The target is signal peptidase I from Dactylosporangium.

Target sequence: MGDGPAVYRPRMRTRILLCAVLLLAGCVADGPKTKQYSLGTDAMLPKLRANQPFTAKVVKAGTYKPTPGDVVVFRNPAKWGPSDNKSVKRVIAVEGFVIACCDVDGRVTLDGVGLDEPYLGENSPLGASPVAGQCTSRRFGPVTVEPGQVFVMGDSRGVSMDSRCLGTVPNSNVIGVVE

Starting binder sequence: MEEAKARWLAVIQRIRARNRRRRERGDDGDDPNAIYMTPEEEREVERAKRAYYEALERERRREERRRR

Computed backbone of the complex, before any changes:
Amino acid sequence: MGDGPAVYRPRMRTRILLCAVLLLAGCVADGPKTKQYSLGTDAMLPKLRANQPFTAKVVKAGTYKPTPGDVVVFRNPAKWGPSDNKSVKRVIAVEGFVIACCDVDGRVTLDGVGLDEPYLGENSPLGASPVAGQCTSRRFGPVTVEPGQVFVMGDSRGVSMDSRCLGTVPNSNVIGVVE
Amino acid sequence: MEEAKARWLAVIQRIRARNRRRRERGDDGDDPNAIYMTPEEEREVERAKRAYYEALERERRREERRRR
């Protein structure tokens, strides 16, 4: 017992041919796909715990338009090292923004505006000294984010290796957006 | 382009400030570090985002025309 939704379904015989055309158009209406990932590090604490599965929406190739705050799964660019591994980081700045740290309150700035970063549990100390080969300094930049690039950082700022020391990530390297 | 960028950042920061105030009051729900958005806020962010990327594209097209 159900009312078929006859309003949006064409008549059987004649509309079967139109439905074949509409079925081709209907194939374009595929819903979003998701995939599960696991992160082997604490770089995204508190949001993502090491070895705990999380779900990301799959990014169709060439379609990612970055938003500050997105948590993204991406293929590591070559300049991040010799490995073709994947990483999960938060987009902090997108193309055309100038990112730096820090303002007088110790905040990351975008175009000189201090960011509220509520996803961080605890900030790193301002006085942390640089360590060669690590992203340990809280201070960085300014960096102007180039076209087609994102500047990403882990939410656990004291342990994450990210754009502060490894450089930006091409938008085209993003393969998922974490929910 | 600069106006669209500033507006987009302002929308983002307003939503983040509301979420910070919720956490400071203890009204932060299941995830105190999450940024919660209403459907209206999601639409507002999306409009500002679209405006920024459209402005970027217009600027790039103008620069390409000047170089010809």

None of these binders has been made or tested, so every structure and binding outcome here is a prediction.

Given L9V/R23M/K49L, predicted binding drops sharply from that of the starting design, the first incumbent. The variant cannot be placed reliably on the target, so only the old contacts offer clues. Binder L9 sits against the hydrophobic target residues F97, L110 and V113, R23 touches target P118, and K49 hydrogen bonds to target T67 and the K65 backbone. Valine may be too short for its patch, and leucine's side chain cannot replace lysine's bonds.

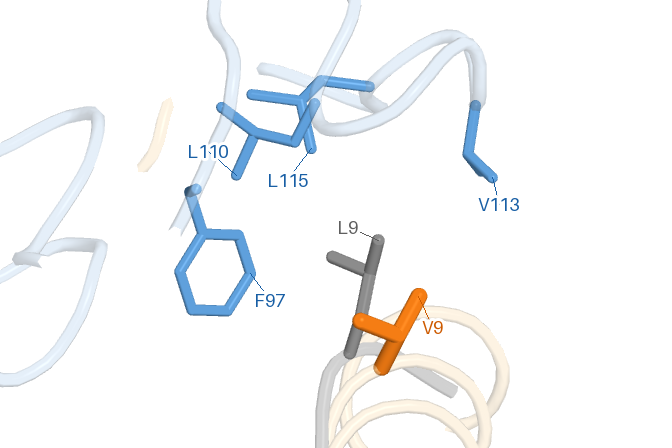
L9V laid onto the earlier pose near target F97, L110 and V113, with the old side chain gray, the new one orange and target residues blue. Dashes in these pictures mark polar contacts in a single prediction; the description keeps to bonds found in a majority of the models.

The W8M/Q13S/Y52L variant seems, in the model, to bind far less strongly than the incumbent. Binder W8 spreads across target T67, P68, V94 and F97, whereas methionine keeps only P68. Serine loses Q13's hydrogen bonds to the target backbone at G114 and D116. Leucine gives up Y52's bond to the target E95 backbone and merely grazes V94 and F97. Each smaller side chain plausibly leaves a gap.

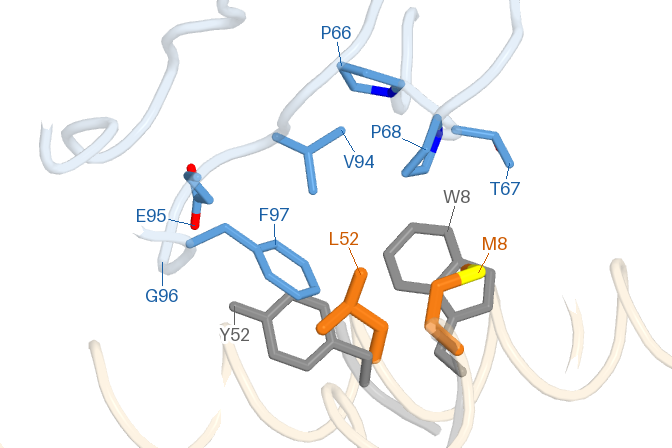
W8M and Y52L beside target T67, P68, V94, E95 and F97.

For Y53F/L56I, computed binding is much weaker than the incumbent's. Phenylalanine still touches target P66 but lacks the hydroxyl with which binder Y53 bonds to its backbone. Isoleucine, like L56, rests against target E95. The binder shifts, and Q13, R16 and N33 lose contacts with the target's D116–Y119 stretch. Losing the hydroxyl or adding a branch near the helix backbone could be responsible.

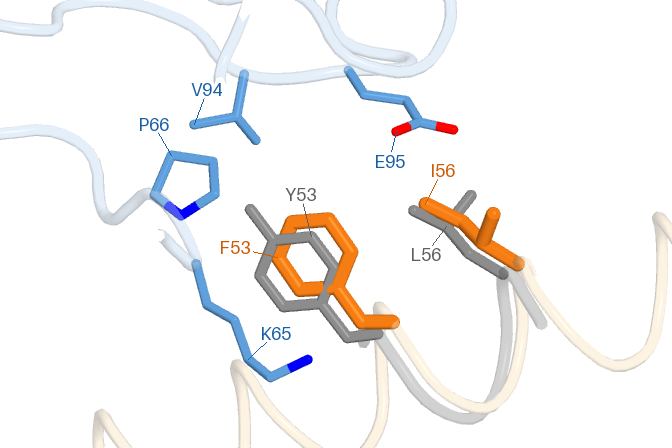
Y53F and L56I near target K65, P66 and E95.

The E2Y/R16K/N33F variant is predicted to associate with the target far less readily than the incumbent. Tyrosine removes the like-charge pairing of binder E2 with target D111 but finds no partner. Lysine only brushes target L115 and D116, where R16 bonds to the D116 backbone and touches P118. Phenylalanine keeps N33's contact with target P46 and Y119 but loses its backbone bonds to P118 and L120. The binder moves, suggesting a looser hold on this target loop.

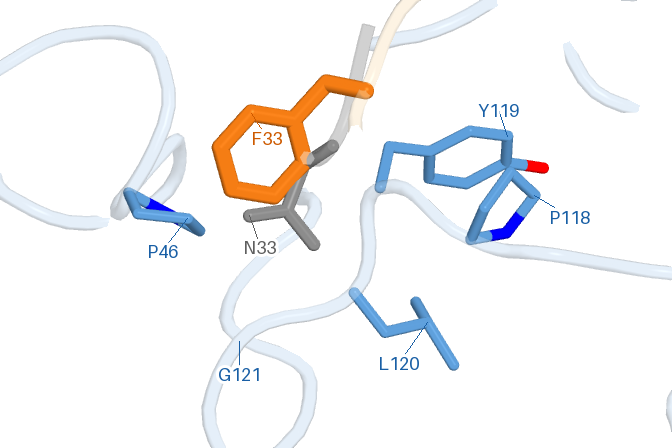
N33F beside target P46, P118, Y119 and L120.

If tested, L9V/Y53I is expected to come out far behind the incumbent. No dependable binding arrangement emerges. Binder position 9 again has less reach toward target F97, L110 and V113, while position 53 loses both its ring and its bond to the target P66 backbone. Both replacements branch at the beta carbon, which generally suits helices poorly.

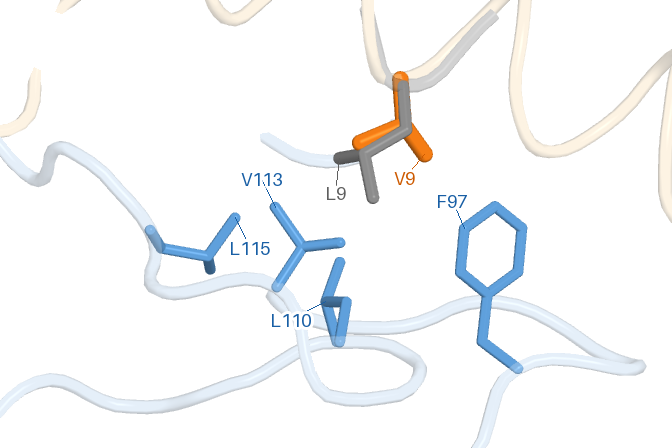
L9V laid onto the earlier pose near target F97, L110 and V113.

With W8V/Y53V, modelled binding falls steeply, and the binder's placement is uncertain. Valine is probably too small to cover the target surface that binder W8 occupies around P68 and F97, and it cannot supply Y53's bond to target P66. Hydrophobicity alone appears insufficient to replace this pair of aromatics.

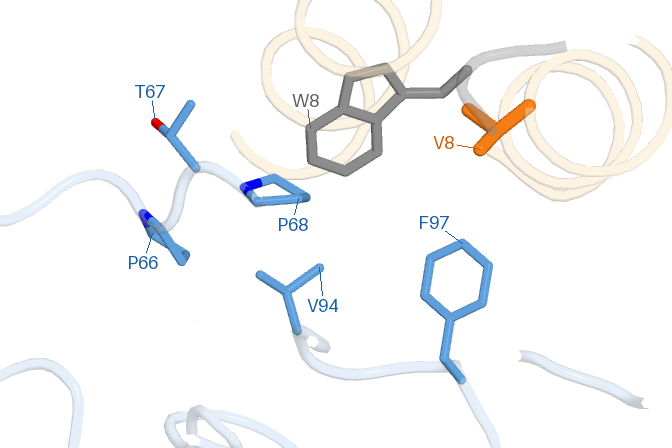
W8V near target T67, P68, V94 and F97.

It seems from the prediction that K5N/L9H/N33F binds much less strongly than the incumbent, with no trustworthy structure to inspect. Binder K5 forms a salt bridge with target D111, bonds to the G96 backbone and lies against F97, a combination that short, neutral asparagine is unlikely to reproduce. Histidine brings polarity to L9's hydrophobic patch, and phenylalanine removes N33's polar group. Their separate effects are unknown.

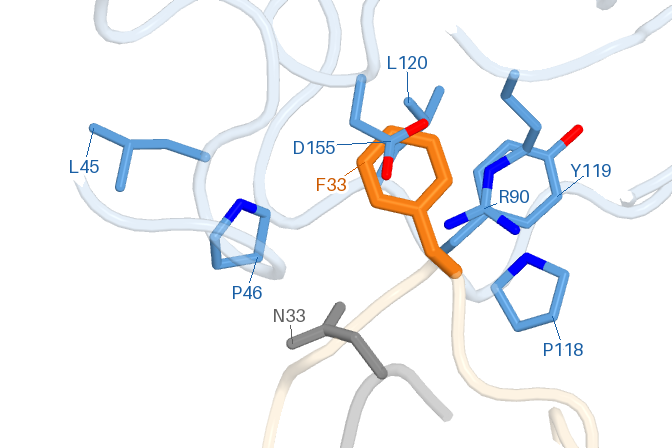
N33F laid onto the earlier pose near target P46, P118, Y119 and L120.

Next comes E2N/L56H, whose predicted binding is weaker than the incumbent's. Asparagine removes binder E2's repulsion with target D111. Histidine keeps L56's contact with target E95 and adds a hydrogen bond to it, and binder Y53 now touches E95 too. These contacts look favorable and do not explain the loss.

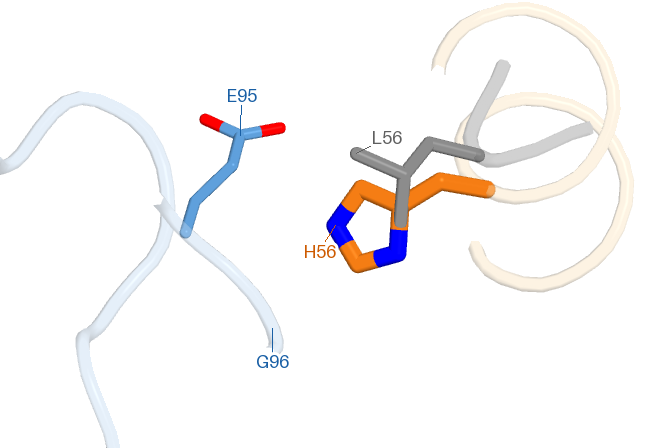
L56H beside target E95 and G96.

In the model, L9Y/R20L associates far less readily than the incumbent and has no well-defined position on the target. Tyrosine may be too bulky where binder L9 fits against target F97, L110 and V113. Leucine also removes R20's salt bridge to target D116, though this variant cannot show whether that matters.

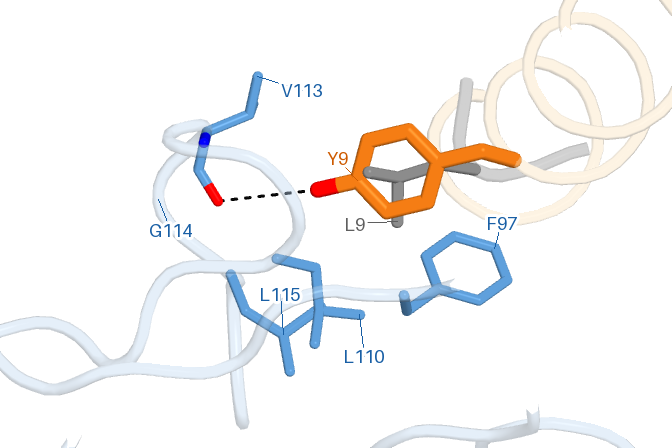
L9Y near target F97, L110 and V113.

Put to the test, I12L/R16K/L56I should finish well behind the incumbent, according to a prediction that yields no reliable complex. The edits look conservative, yet they reshape binder side chains facing target P68, D116 and P118, and E95, respectively. Keeping charge and hydrophobicity apparently does not guarantee keeping the fit.

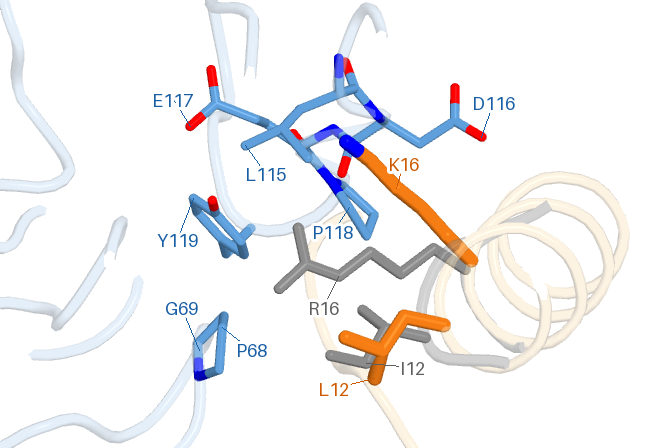
R16K and I12L laid onto the earlier pose near target P68, D116 and P118.

Given R20Q/N33Y, predicted binding rises, and this variant becomes the incumbent. Glutamine trades binder R20's salt bridge with target D116 for contact with P118. Tyrosine gives up N33's backbone bonds but lies across target P46, Y119, L120 and G121, while binder R23 gains a bond to the L120 backbone. Broader coverage of the loop may outweigh the lost polar contacts. Phenylalanine at 33 accompanies different edits, so the comparison does not prove that the hydroxyl is decisive.

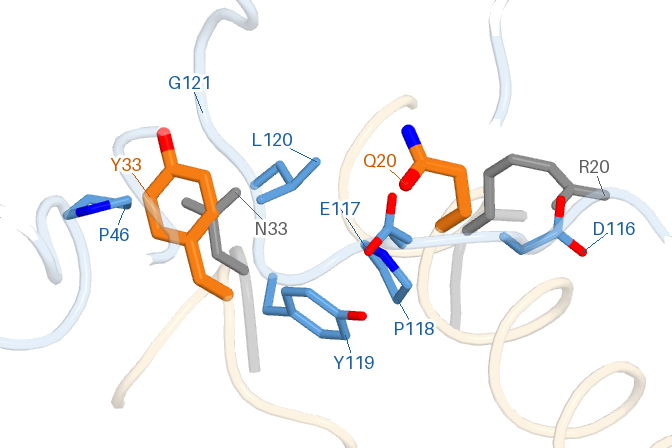
N33Y and R20Q near target P46, D116, P118, Y119, L120 and G121.

The K5I/R23I/Y52R variant appears to bind far less strongly than the new incumbent, and the model cannot settle where it sits. Isoleucine can form neither binder K5's salt bridge with target D111 nor R23's bonds to the target P118 and L120 backbone. Arginine puts a flexible, charged chain where Y52's ring meets target F97. Any of these could undermine the interface.

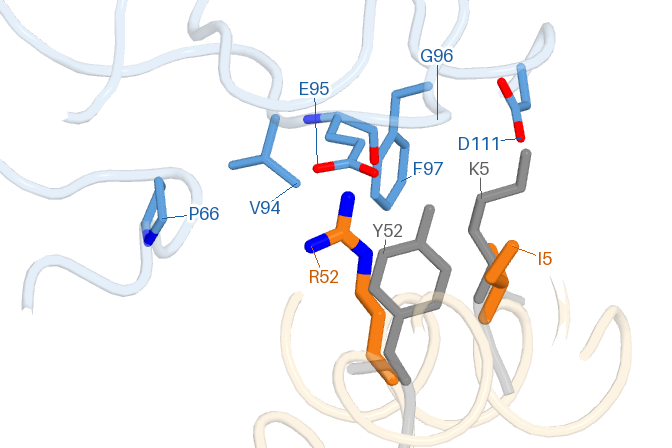
Y52R and K5I laid onto the earlier pose near target E95, F97 and D111.

For Q13R/N19S/R23W, computed binding is weaker than the incumbent's. Arginine touches target V113 but loses binder Q13's backbone bonds to target G114 and D116. Tryptophan drops R23's bonds without making a lasting contact, and position 19 stays out of contact either way. Binder R16 and Q20 also let go of target P118, and Y33 of L120. The loop's exposed backbone probably needs well-placed polar partners.

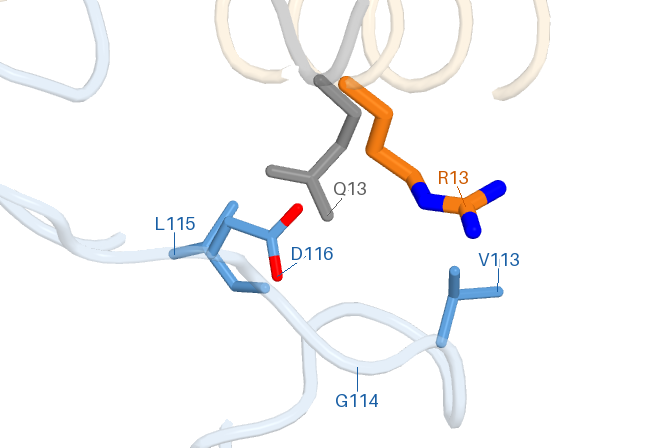
Q13R beside target V113, G114, L115 and D116.

The R16L/V45L/R60Y variant is predicted to associate more readily than the incumbent and replaces it, carrying R20Q/N33Y along. Leucine at binder position 16 gives up hydrogen bonds to target D116 and Y119 but keeps contact with P118, whose ring suits a nonpolar neighbor. Binder Q13 loses its bond to target G114 and gains one to the D116 side chain, which Q20 now touches too. Y60 exchanges a salt bridge with target E95 for a hydrogen bond and reaches P147, while position 45 makes no lasting contact. Exposed salt bridges and hydrogen bonds compete with water, so added nonpolar contact may repay their loss, but no single edit can take the credit.

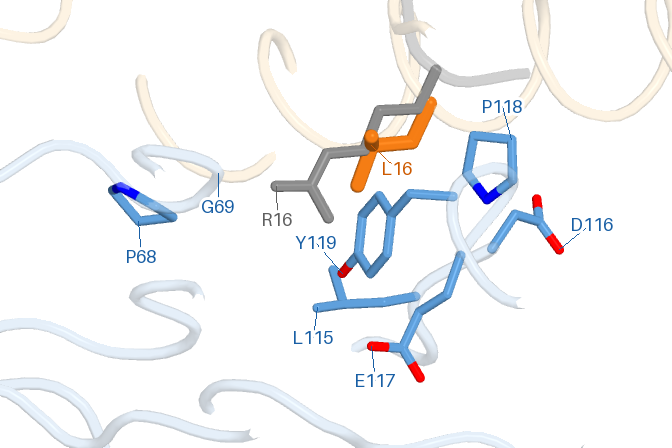
R16L near target D116, P118 and Y119.

If tested, A48R/R67P/R68Q is expected to come out level with the incumbent, which stays. None of these binder positions holds the target before or after. Proline usually disrupts a helix, but so near the chain's end it probably has little to disturb.

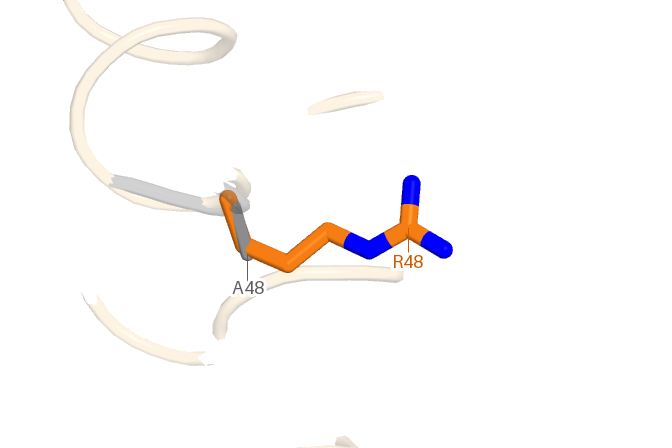
A48R, with no target residue close enough to be drawn.

With W8F/N19S/E41D, predicted binding stays about level, and the edits are not kept. Phenylalanine preserves binder W8's contacts with target T67, P68 and F97, losing V94, and binder L45 now touches T67. Serine touches target P118, as N19 does in this incumbent, and position 41 remains out of contact. A smaller aromatic ring thus seems adequate at 8.

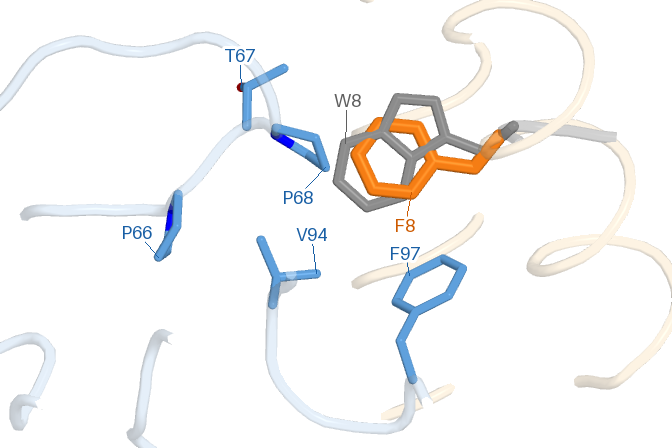
W8F beside target T67, P68, V94 and F97.

The W8Y/L56N variant seems, by prediction, to bind less strongly than the incumbent. Tyrosine retains target P68 and F97 but loses T67 and V94. Asparagine swaps binder L56's packing against target E95 for a hydrogen bond, while Y60 loses its own bond to E95. The added hydroxyl may suit the largely nonpolar site poorly, or position 56 may prefer leucine, as the histidine and isoleucine variants also suggest.

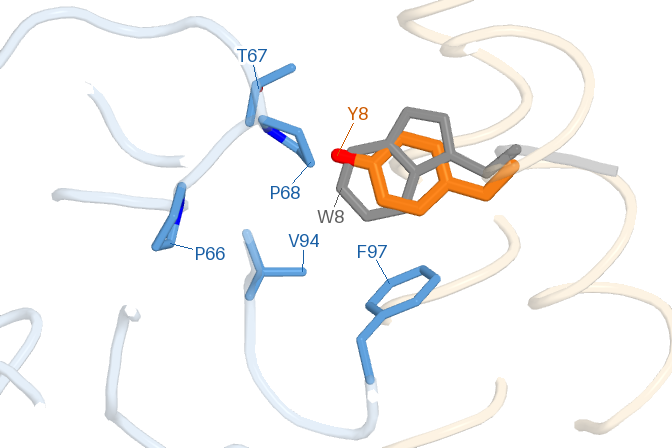
W8Y beside target T67, P68, V94 and F97.

The best design overall is R16L/R20Q/N33Y/V45L/R60Y, which has a confidently modelled interface and is predicted to bind better than the start.

Final binder sequence: MEEAKARWLAVIQRILARNQRRRERGDDGDDPYAIYMTPEEERELERAKRAYYEALEREYRREERRRR

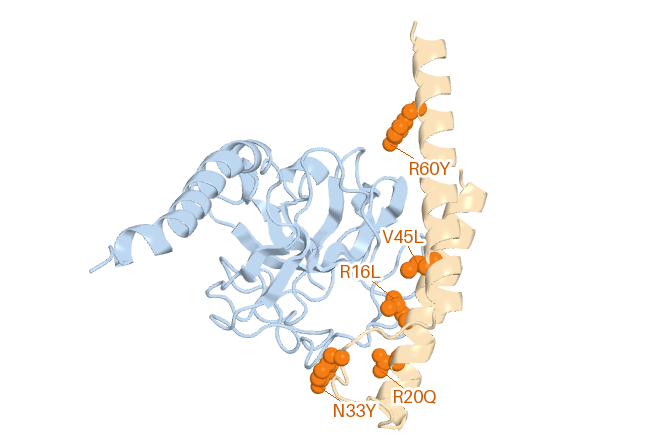
The whole final complex, with the target pale blue, the binder pale orange and the side chains that differ from the start shown as orange spheres.

The predictions favor a hydrophobic core on the binder's first helix: tryptophan or phenylalanine at 8 against target P68 and F97, leucine at 9 against F97, L110 and V113, and isoleucine at 12 against P68. Beside it, K5 supplies a positive charge for target D111. Along the target's D116–G121 loop, they favor nonpolar coverage from L16 and Y33, glutamines at 13 and 20, and R23 bonding to the backbone.

On the binder's second helix, the favored residues are K49, Y52 and Y53, which bond to the target backbone at K65, E95 and P66, respectively, with L56 against E95 and Y60 reaching E95 and P147. Binder positions 41, 48, 67 and 68 appear tolerant.

Because edits always come in groups, these preferences are inferences. The predictions argue against replacing the contacting aromatics with aliphatic side chains, resizing L9, stripping away the backbone bonds of Q13, R23 or Y53, and assuming that an extra hydrogen bond to target E95 will help.